Q: The target is the bacillithiol system redox-active protein YtxJ from Flavobacteriaceae: MGVFGNMFKKSSGQKKEEVKQNNINWIPLKTVDQIKAVTKRSHNKPVGIFKHSTRCAISKTVIKNFDQGFPKELNEKIDIFYIDLLNYRDVSNEVGYEYQVLHQSPQFLLINKGEAVLHASHYDITQIDLEKILK

The starting antibody Fv, numbered sequentially along each chain, is: VH: EVQLVQSGAEVKKPGASVKVSCKASGYTFTRINIHWVRQAPGQGLEWIGYIRPYSEKTTYARKFQGRVTMTADTSTSTVYMELSSLRSEDTAVYYCARRHLSYRNAFAYWGQGTLVTVSS VL: DVQVTQSPSSLSASVGDRVTITCRSSQSARNYFGTNLLSWYLHKPGKAPQLLIYEASKRVSGVPDRFSGSGSGTDFTLTISSLQPEDFATYYCQQNKPRSYTFGQGTKVEIK

Co-folded model of the target and the binder:
């Protein structure tokens, strides 16, 4: 049972009891004010930001594959935030302005010391080897 | 149309400070970083740093750490670059510059340049 | 720190000549996906620099097709296929990966 699986299944209003593993300890990013905290946090360890659309088939496939390919031990080396693009468009826009990255959906940004040192969109996200980058 | 208009030429003595302005127009001022680049006589272009005008987040080249300060005034859509403890080798034309985000980190828009002369 | 070196430092050429300028970066300009974050600029005295090429080989809109960029990793080339009178200027490459915005020292192209 994982935070990611519960987040998406909660849109249906049902509680889940059994094993559904999420490898990433997803942190919701829901306010513009949180972005300053993300920037500050990125000076201590890298921060990931994943922009996800719950209505987009590509986005659903990409976030699932990204989570499944993520080694659980990397949660100690990177904090990964999640933006629900359907409900938090203002937050998504401000992330683009803060880190100077044109918005895409889905999109992943890697933030280090206040700068987007890597970003990827669509299926390119699944090609990122975070274990290699964070080593 | 994006425009960056800089303050006029300055003559300074060694040890003084200079503050160069760059007024932006034709876009949303707070949403795009402004960079500063200089060129000393007979020398190449040298990146100094950038500022995000909304938050005043700055990044400076190591050579300029401790001597440069960048600020922004959103009410006038103007950024400032102040260089302190001036030396004769700080004589240069100073440019503000901005990315076009479709061209990655390349500087597509430039101010007209401000000549700063440091002489005794 | 990233160091960027251009060659030659200056050259003399005639209108119609093919001109080649090289740029070498001490660190790879490639990002994670292999995109070369290397730009070329033209600079004339009394004028602001003008962006010509981004991502090593892509021309900015409005730049004549006699300008072309090539190369990868640490070694890059700007070529002017047939030099025009307005092309006598100083040319700069810039490695512009995040946290680095390092210019080469410039190549002055002078009339012979």
């Amino acid at each position: 049972m994982g935070v990611f699986g519960n987040m998406f299944k909660k849109s249906s209003g049902q509680k889940k009891e059994e094993v559904k593993q999420n490898n990433i300890n997803w942190i919701p990013l829901k306010t513009v004010d949180q972005i300053k905290a993300v920037t500050k946090r990125s000076h201590n360890k890298p921060v990931g930001i994943f922009k996800h659309s719950t209505r987009c088939a590509i986005s659903k496939t990409v976030i699932k594959n990204f989570d499944q390919g993520f080694p659980k031990e990397l949660n100690e080396k990177i904090d990964i935030f999640y933006i629900d693009l359907l409900n938090y468009r203002d937050v998504s826009n401000e992330v683009g302005y803060e880190y100077q990255v044109l918005h895409q959906s889905p999109q992943f940004l890697l933030i280090n010391k206040g700068e987007a040192v890597l970003h990827a969109s669509h299926y390119d996200i699944t090609q990122i080897d975070l274990e290699k980058i964070l080593k | 149309e994006v425009q960056l208009v800089q303050s006029g030429a300055e003559v300074k003595k060694p040890g003084a400070s200079v503050k160069v302005s760059c007024k932006a127009s034709g876009y949303t001022f707070t949403r795009i970083n402004i960079h500063w680049v200089r060129q000393a006589p007979g020398q190449g272009l040298e990146w100094i740093g950038y500022i995000r005008p909304y938050s005043e987040k700055t990044t400076y080249a190591r050579k300029f750490q401790g001597r440069v300060t960048m600020t922004a005034d959103t009410s006038t859509s103007t950024v400032y670059m102040e260089l302190s403890s001036l030396r004769s080798e700080d004589t240069a034309v100073y440019y503000c510059a901005r990315r076009h985000l479709s061209y990655r980190n390349a500087f597509a828009y430039w101010g007209q340049g401000t000549l700063v002369t440091v002489s005794s | 720190d990233v160091q960027v070196t251009q060659s030659p430092s200056s050259l003399s050429a005639s209108v119609g000549d093919r001109v080649t300028i090289t740029c070498r970066s001490s660190q790879s300009a490639r990002n994670y996906f292999g995109t070369n974050l290397l730009s070329w600029y033209l600079h004339k005295p009394g004028k602001a620099p003008q962006l010509l090429i981004y991502e090593a080989s892509k021309r900015v809109s409005g730049v004549p097709d006699r300008f072309s960029g090539s190369g990868s990793g640490t070694d890059f080339t700007l070529t002017i296929s047939s030099l025009q009178p307005e092309d006598f200027a100083t040319y700069y490459c810039q490695q512009n990966k995040p946290r680095s915005y390092t210019f080469g020292q410039g190549t002055k192209v002078e009339i012979k």

A: All structures and binding outcomes here are predictions from modeled complexes, not measurements.

Q: The first candidate has two VH mutations, R to K at position 52 and Y to F at position 54. How does it fare?

A: It is expected to be a much stronger binder and becomes the reference. In CDR-H2, R52 forms salt bridges with target E94 and E98, whereas K52 hydrogen-bonds to the backbone of target E98 and G114. Y54 only grazes target E94, but F54 rests against the target's helical V32, I35 and K36. That largely nonpolar surface plausibly suits phenylalanine, though neither mutation can be credited alone.

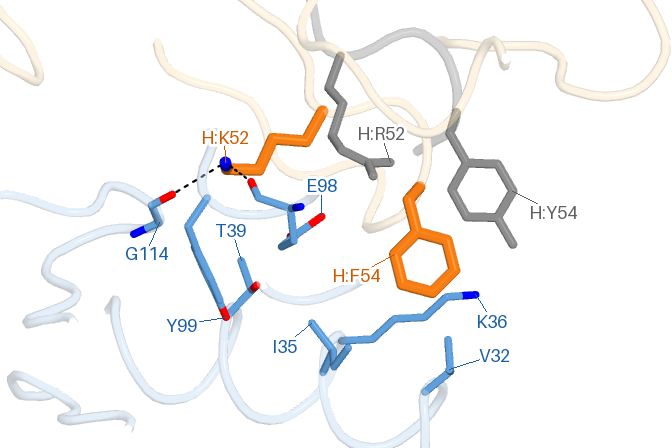
VH R to K at position 52 and Y to F at position 54, with old side chains gray, new ones orange, and target residues including V32, I35, E98 and G114 blue. Dashes in these pictures mark polar contacts in a single prediction; only those that persist from model to model count as bonds in the text.

Q: What about K to Y at VH position 52 with Y to N at VL position 32?

A: By the model, this candidate is far less likely to bind. It removes VH K52, with its bonds to the target backbone, and the CDR-L1 tyrosine that lies against target L118, I128 and I133. No reliable pose emerges, so the new contacts are unknown.

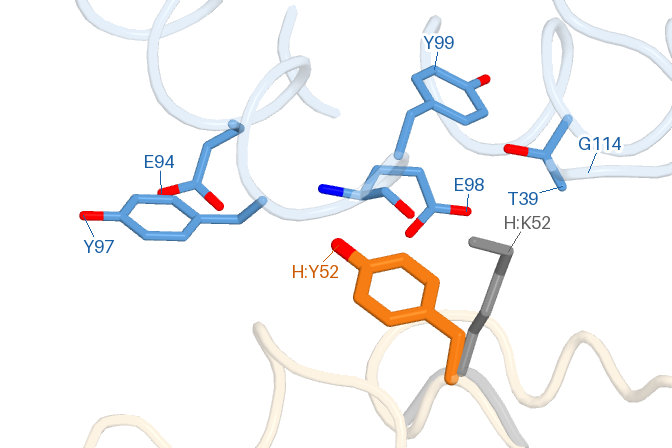
VH K to Y at position 52, overlaid on the reference pose near target E94, Y97, E98 and G114.

Q: And R to H at VH position 99?

A: A weaker binder is expected. This CDR-H3 arginine lies against target Q100 and hydrogen-bonds to its backbone. Histidine keeps the packing but loses the bond, and VL R99 loses contacts with target K113 and E115.

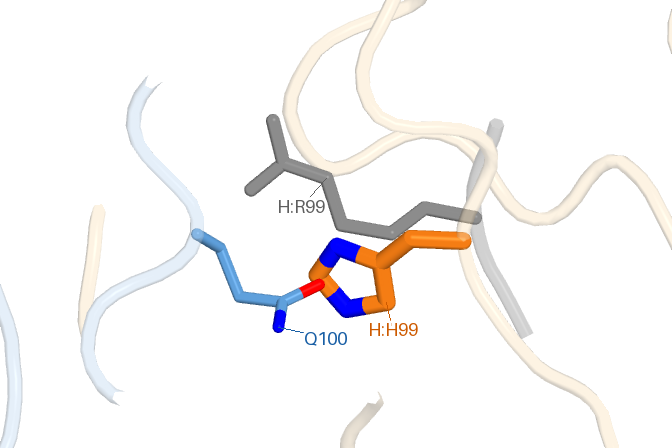
VH R to H at position 99, beside target Q100.

Q: What does K to F at VH position 57 do?

A: It makes binding more likely, by the model, and this candidate becomes the reference. Both side chains reach from CDR-H2 to the target's helical T39, K40 and H43. The ring may cover that surface better, and it removes a positive charge near target K40.

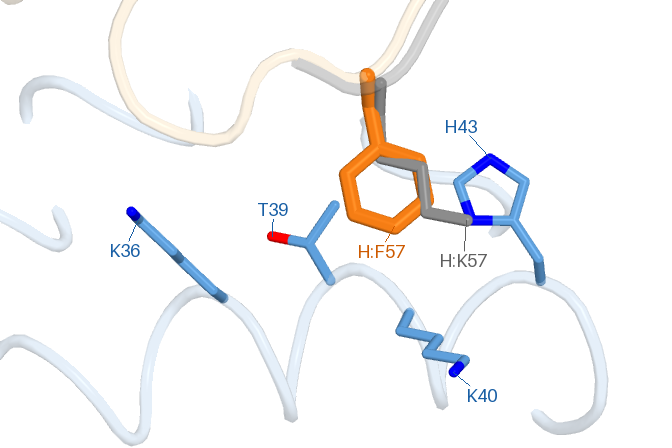
VH K to F at position 57, with target T39, K40 and H43.

Q: How about N to R at VH position 33?

A: That is expected to be a much weaker binder. In CDR-H1, arginine keeps asparagine's packing against target Q100, adding a hydrogen bond to it and a salt bridge to target E115. However, VH R31 and L101 lose contacts with Q100, and VH K52 loses its packing against target G114. The larger side chain may disturb its neighbors at a cost its own bonds cannot repay.

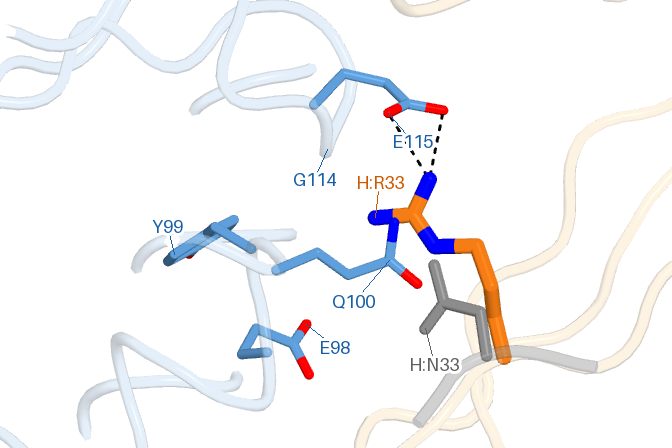
VH N to R at position 33, near target Q100, G114 and E115.

Q: Suppose VH takes K to N at position 52 and R to N at position 99?

A: The model rates the pair less likely to bind. VH N52 hydrogen-bonds to target E98 but lacks lysine's contacts with target T39 and G114. VH N99 bonds to target Q100 without arginine's packing. Asparagine may be too short at either site, but the two effects cannot be separated.

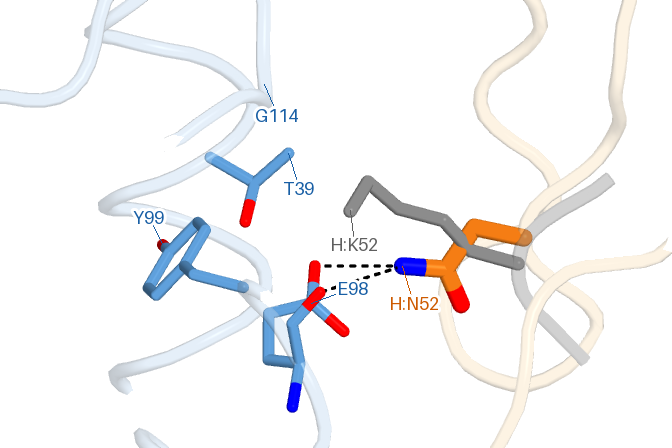
VH K to N at position 52, with target T39, E98 and G114.

Q: What happens with I to L at VH position 32?

A: Predicted binding stays about the same, and the reference keeps isoleucine. Either residue at this CDR-H1 position only brushes target Q100, so the swap changes little at the interface.

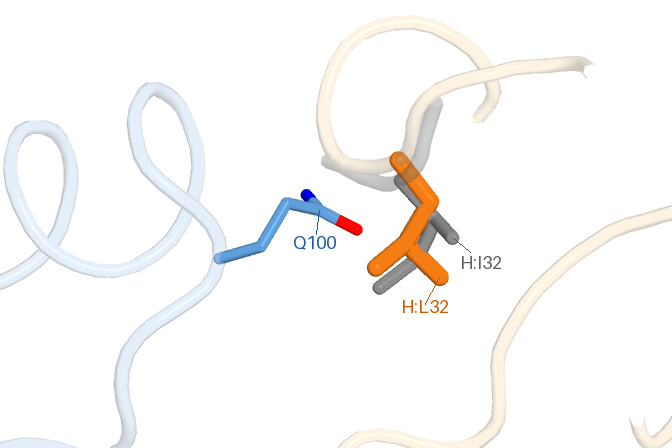
VH I to L at position 32, near target Q100.

Q: And Y to F at VL position 32?

A: Binding becomes far less likely, by the model. The tyrosine nestles against target L118, I128 and I133 and hydrogen-bonds to the backbone of target Q127 and D129. Phenylalanine loses those bonds and the I128 contact, while VL F33 and VH L101 also lose packing. The hydroxyl seems to anchor the ring and help seat the wider interface.

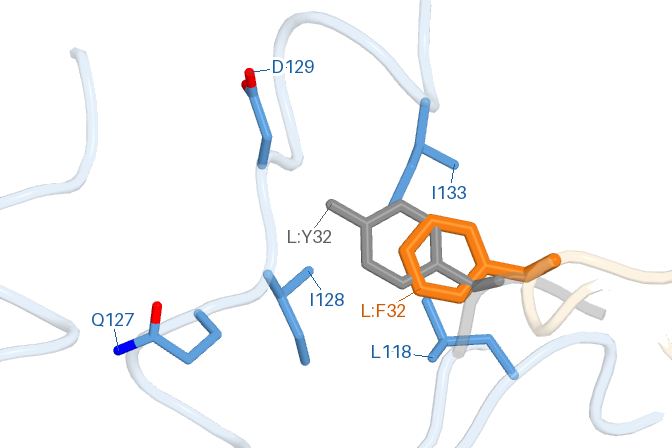
VL Y to F at position 32, among target L118, Q127, I128, D129 and I133.

Q: What of I to T at VH position 32 together with Y to R at VL position 32?

A: This candidate is expected to bind much more weakly. VH T32, like isoleucine, hardly meets target Q100. VL R32 still reaches target L118 and the Q127 backbone but lacks tyrosine's contacts with target I128, D129 and I133. That makes the VL mutation the likelier cause, although it is not isolated here.

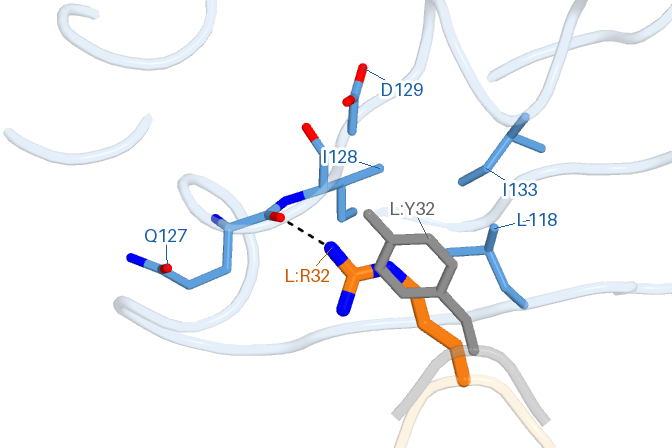
VL Y to R at position 32, with target L118, Q127, I128 and I133.

Q: How does S to N at VH position 55 compare?

A: It is less likely to bind, by the model. Both residues hydrogen-bond from CDR-H2 to target E98, and asparagine adds packing against target K36. The contacts do not explain the decline.

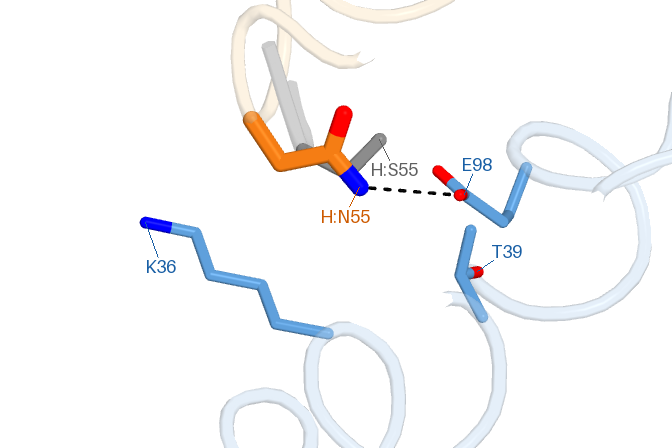
VH S to N at position 55, beside target K36, T39 and E98.

Q: What follows from F to M at VL position 33?

A: The expected result is a much weaker binder. This CDR-L1 phenylalanine sits against target A120 and D124, while methionine only skims target H119 and D124. VH L101 also loses its packing against target Q100. A flexible chain is probably a poor substitute for the flat ring.

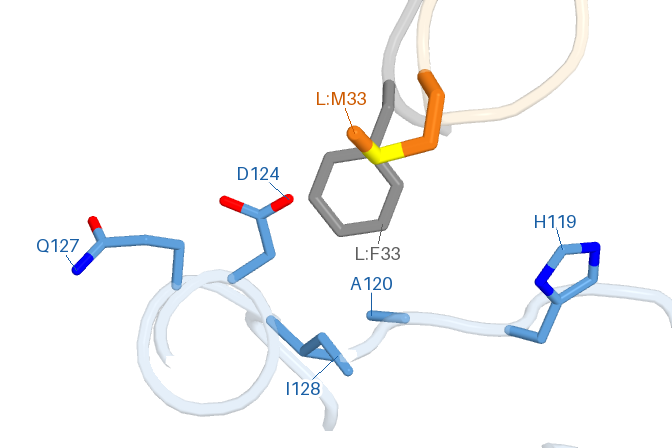
VL F to M at position 33, near target H119, A120 and D124.

Q: And S to R at VH position 55 with F to A at VL position 33?

A: The model makes this one far less likely to bind. VH R55 replaces serine's hydrogen bond to target E98 with a salt bridge, but brings its positive charge close to target K36. VL A33 loses the ring's packing against target A120 and D124. Repulsion and lost packing could both contribute.

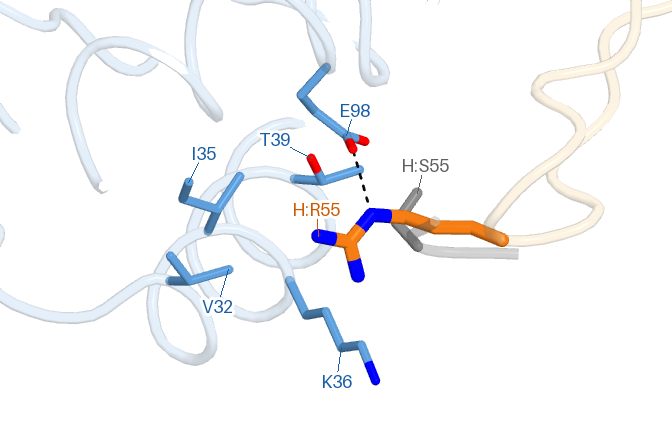
VH S to R at position 55, with target V32, K36 and E98.

Q: What about R to D at VH position 31?

A: A far weaker binder is predicted. In the reference, this CDR-H1 arginine lies along target Y97 and hydrogen-bonds to it. The candidate cannot be placed with confidence, so any explanation is tentative, but aspartate is shorter and may be repelled by target E94 and E98.

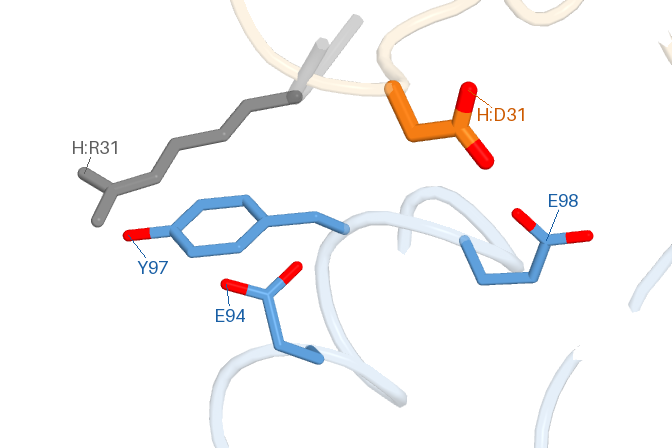
VH R to D at position 31, overlaid on the reference pose beside target E94, Y97 and E98.

Q: How does R to I at VH position 99 fare?

A: It is expected to be a stronger binder and takes over as the reference. Isoleucine gives up arginine's hydrogen bond to the target Q100 backbone but keeps the packing. Elsewhere, VH F54 gains contact with target I35, VH L101 with target Y97, and VH R104 with target H119. Histidine loses the same bond and fares worse, so a compact nonpolar fit may matter more than the bond itself.

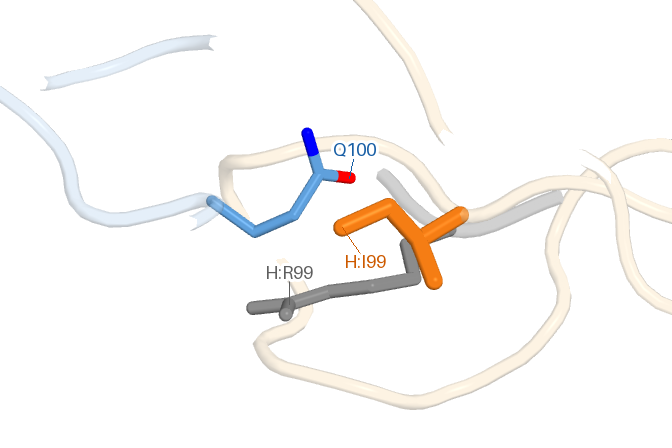
VH R to I at position 99, next to target Q100.

Q: And F to E at VH position 57?

A: By the model, binding is less likely. Glutamate keeps contact with target T39 and H43 and adds a hydrogen bond to H43, but loses the ring's packing against target K40. VH F54 also loses its contact with target I35. Since phenylalanine outranks both lysine and glutamate, broad packing appears more useful here than either charge.

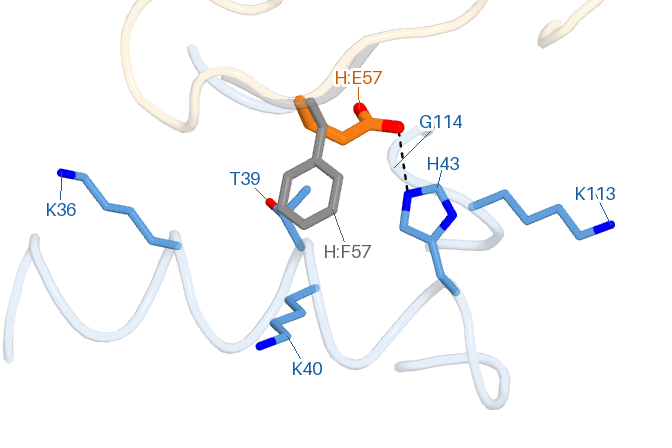
VH F to E at position 57, with target T39, K40 and H43.

Q: What does S to P at VH position 102 change?

A: The candidate is about as likely to bind, by the model, and serine stays. Both residues at this CDR-H3 position make only glancing contact with target L102, and the loop appears to tolerate proline's rigidity.

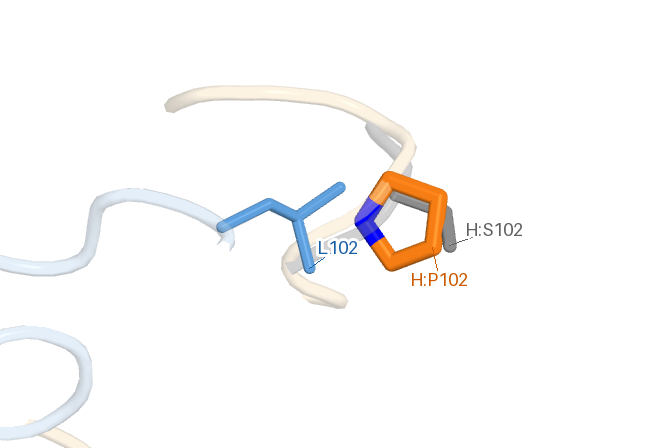
VH S to P at position 102, near target L102.

Q: What about I to H at VH position 99 with Y to N at VL position 101?

A: Together they are expected to give a much weaker binder. VH H99 keeps isoleucine's packing against target Q100 and adds a hydrogen bond. In CDR-L3, Y101 both touches and hydrogen-bonds to target E115, whereas N101 makes no lasting target contact. That loss may matter, but histidine at VH 99 is also unfavorable in an earlier candidate, so both mutations could contribute.

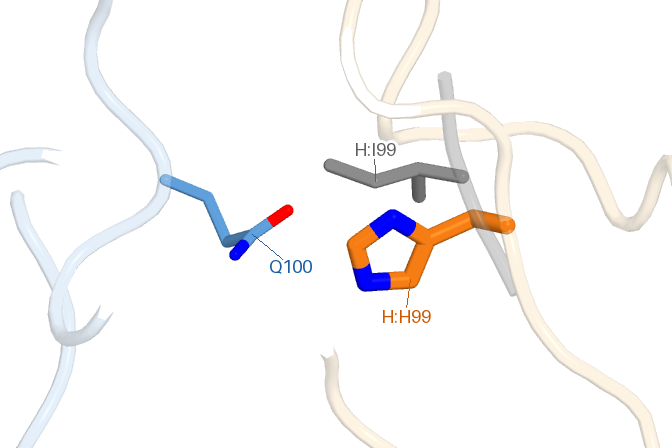
VH I to H at position 99, beside target Q100.

Q: Which candidate ranks highest overall?

A: It is the current reference, expected to be a much stronger binder than the start. Its mutations are all in VH: R to K at position 52, Y to F at position 54, K to F at position 57 and R to I at position 99.

Its sequence is: VH: EVQLVQSGAEVKKPGASVKVSCKASGYTFTRINIHWVRQAPGQGLEWIGYIKPFSEFTTYARKFQGRVTMTADTSTSTVYMELSSLRSEDTAVYYCARIHLSYRNAFAYWGQGTLVTVSS VL: DVQVTQSPSSLSASVGDRVTITCRSSQSARNYFGTNLLSWYLHKPGKAPQLLIYEASKRVSGVPDRFSGSGSGTDFTLTISSLQPEDFATYYCQQNKPRSYTFGQGTKVEIK

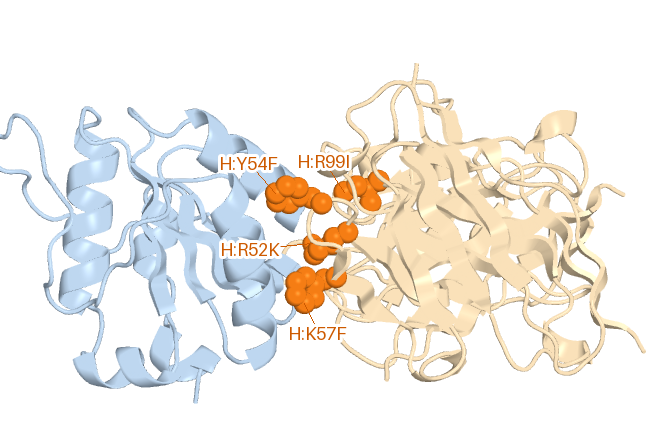
The whole final complex, with the target pale blue, the binder pale orange and the side chains that differ from the start as orange spheres.

Q: So what does this target want from a binder?

A: The predictions favor aromatic rings on two surfaces. VH F54 and F57 cover the target's helical stretch from V32 to H43. VL Y32 and F33 cover the region around target L118, A120 and I128, where VL position 32 needs its hydroxyl as well as its ring.

They also favor VH R31 by target E94 and Y97, a small polar VH S55 by target E98, and nonpolar VH I99 with modestly sized N33 against target Q100. The top candidate has VH K52 bonding to the target backbone, and VH Y50 and VL Y101 bonding to target E115, though their individual contributions are not isolated.

The predictions argue against removing the CDR-L1 rings, placing an acid at VH 31, putting either charge at VH 57, or crowding VH 33 and 55. An added hydrogen bond or salt bridge tends not to help when packing is lost along with it.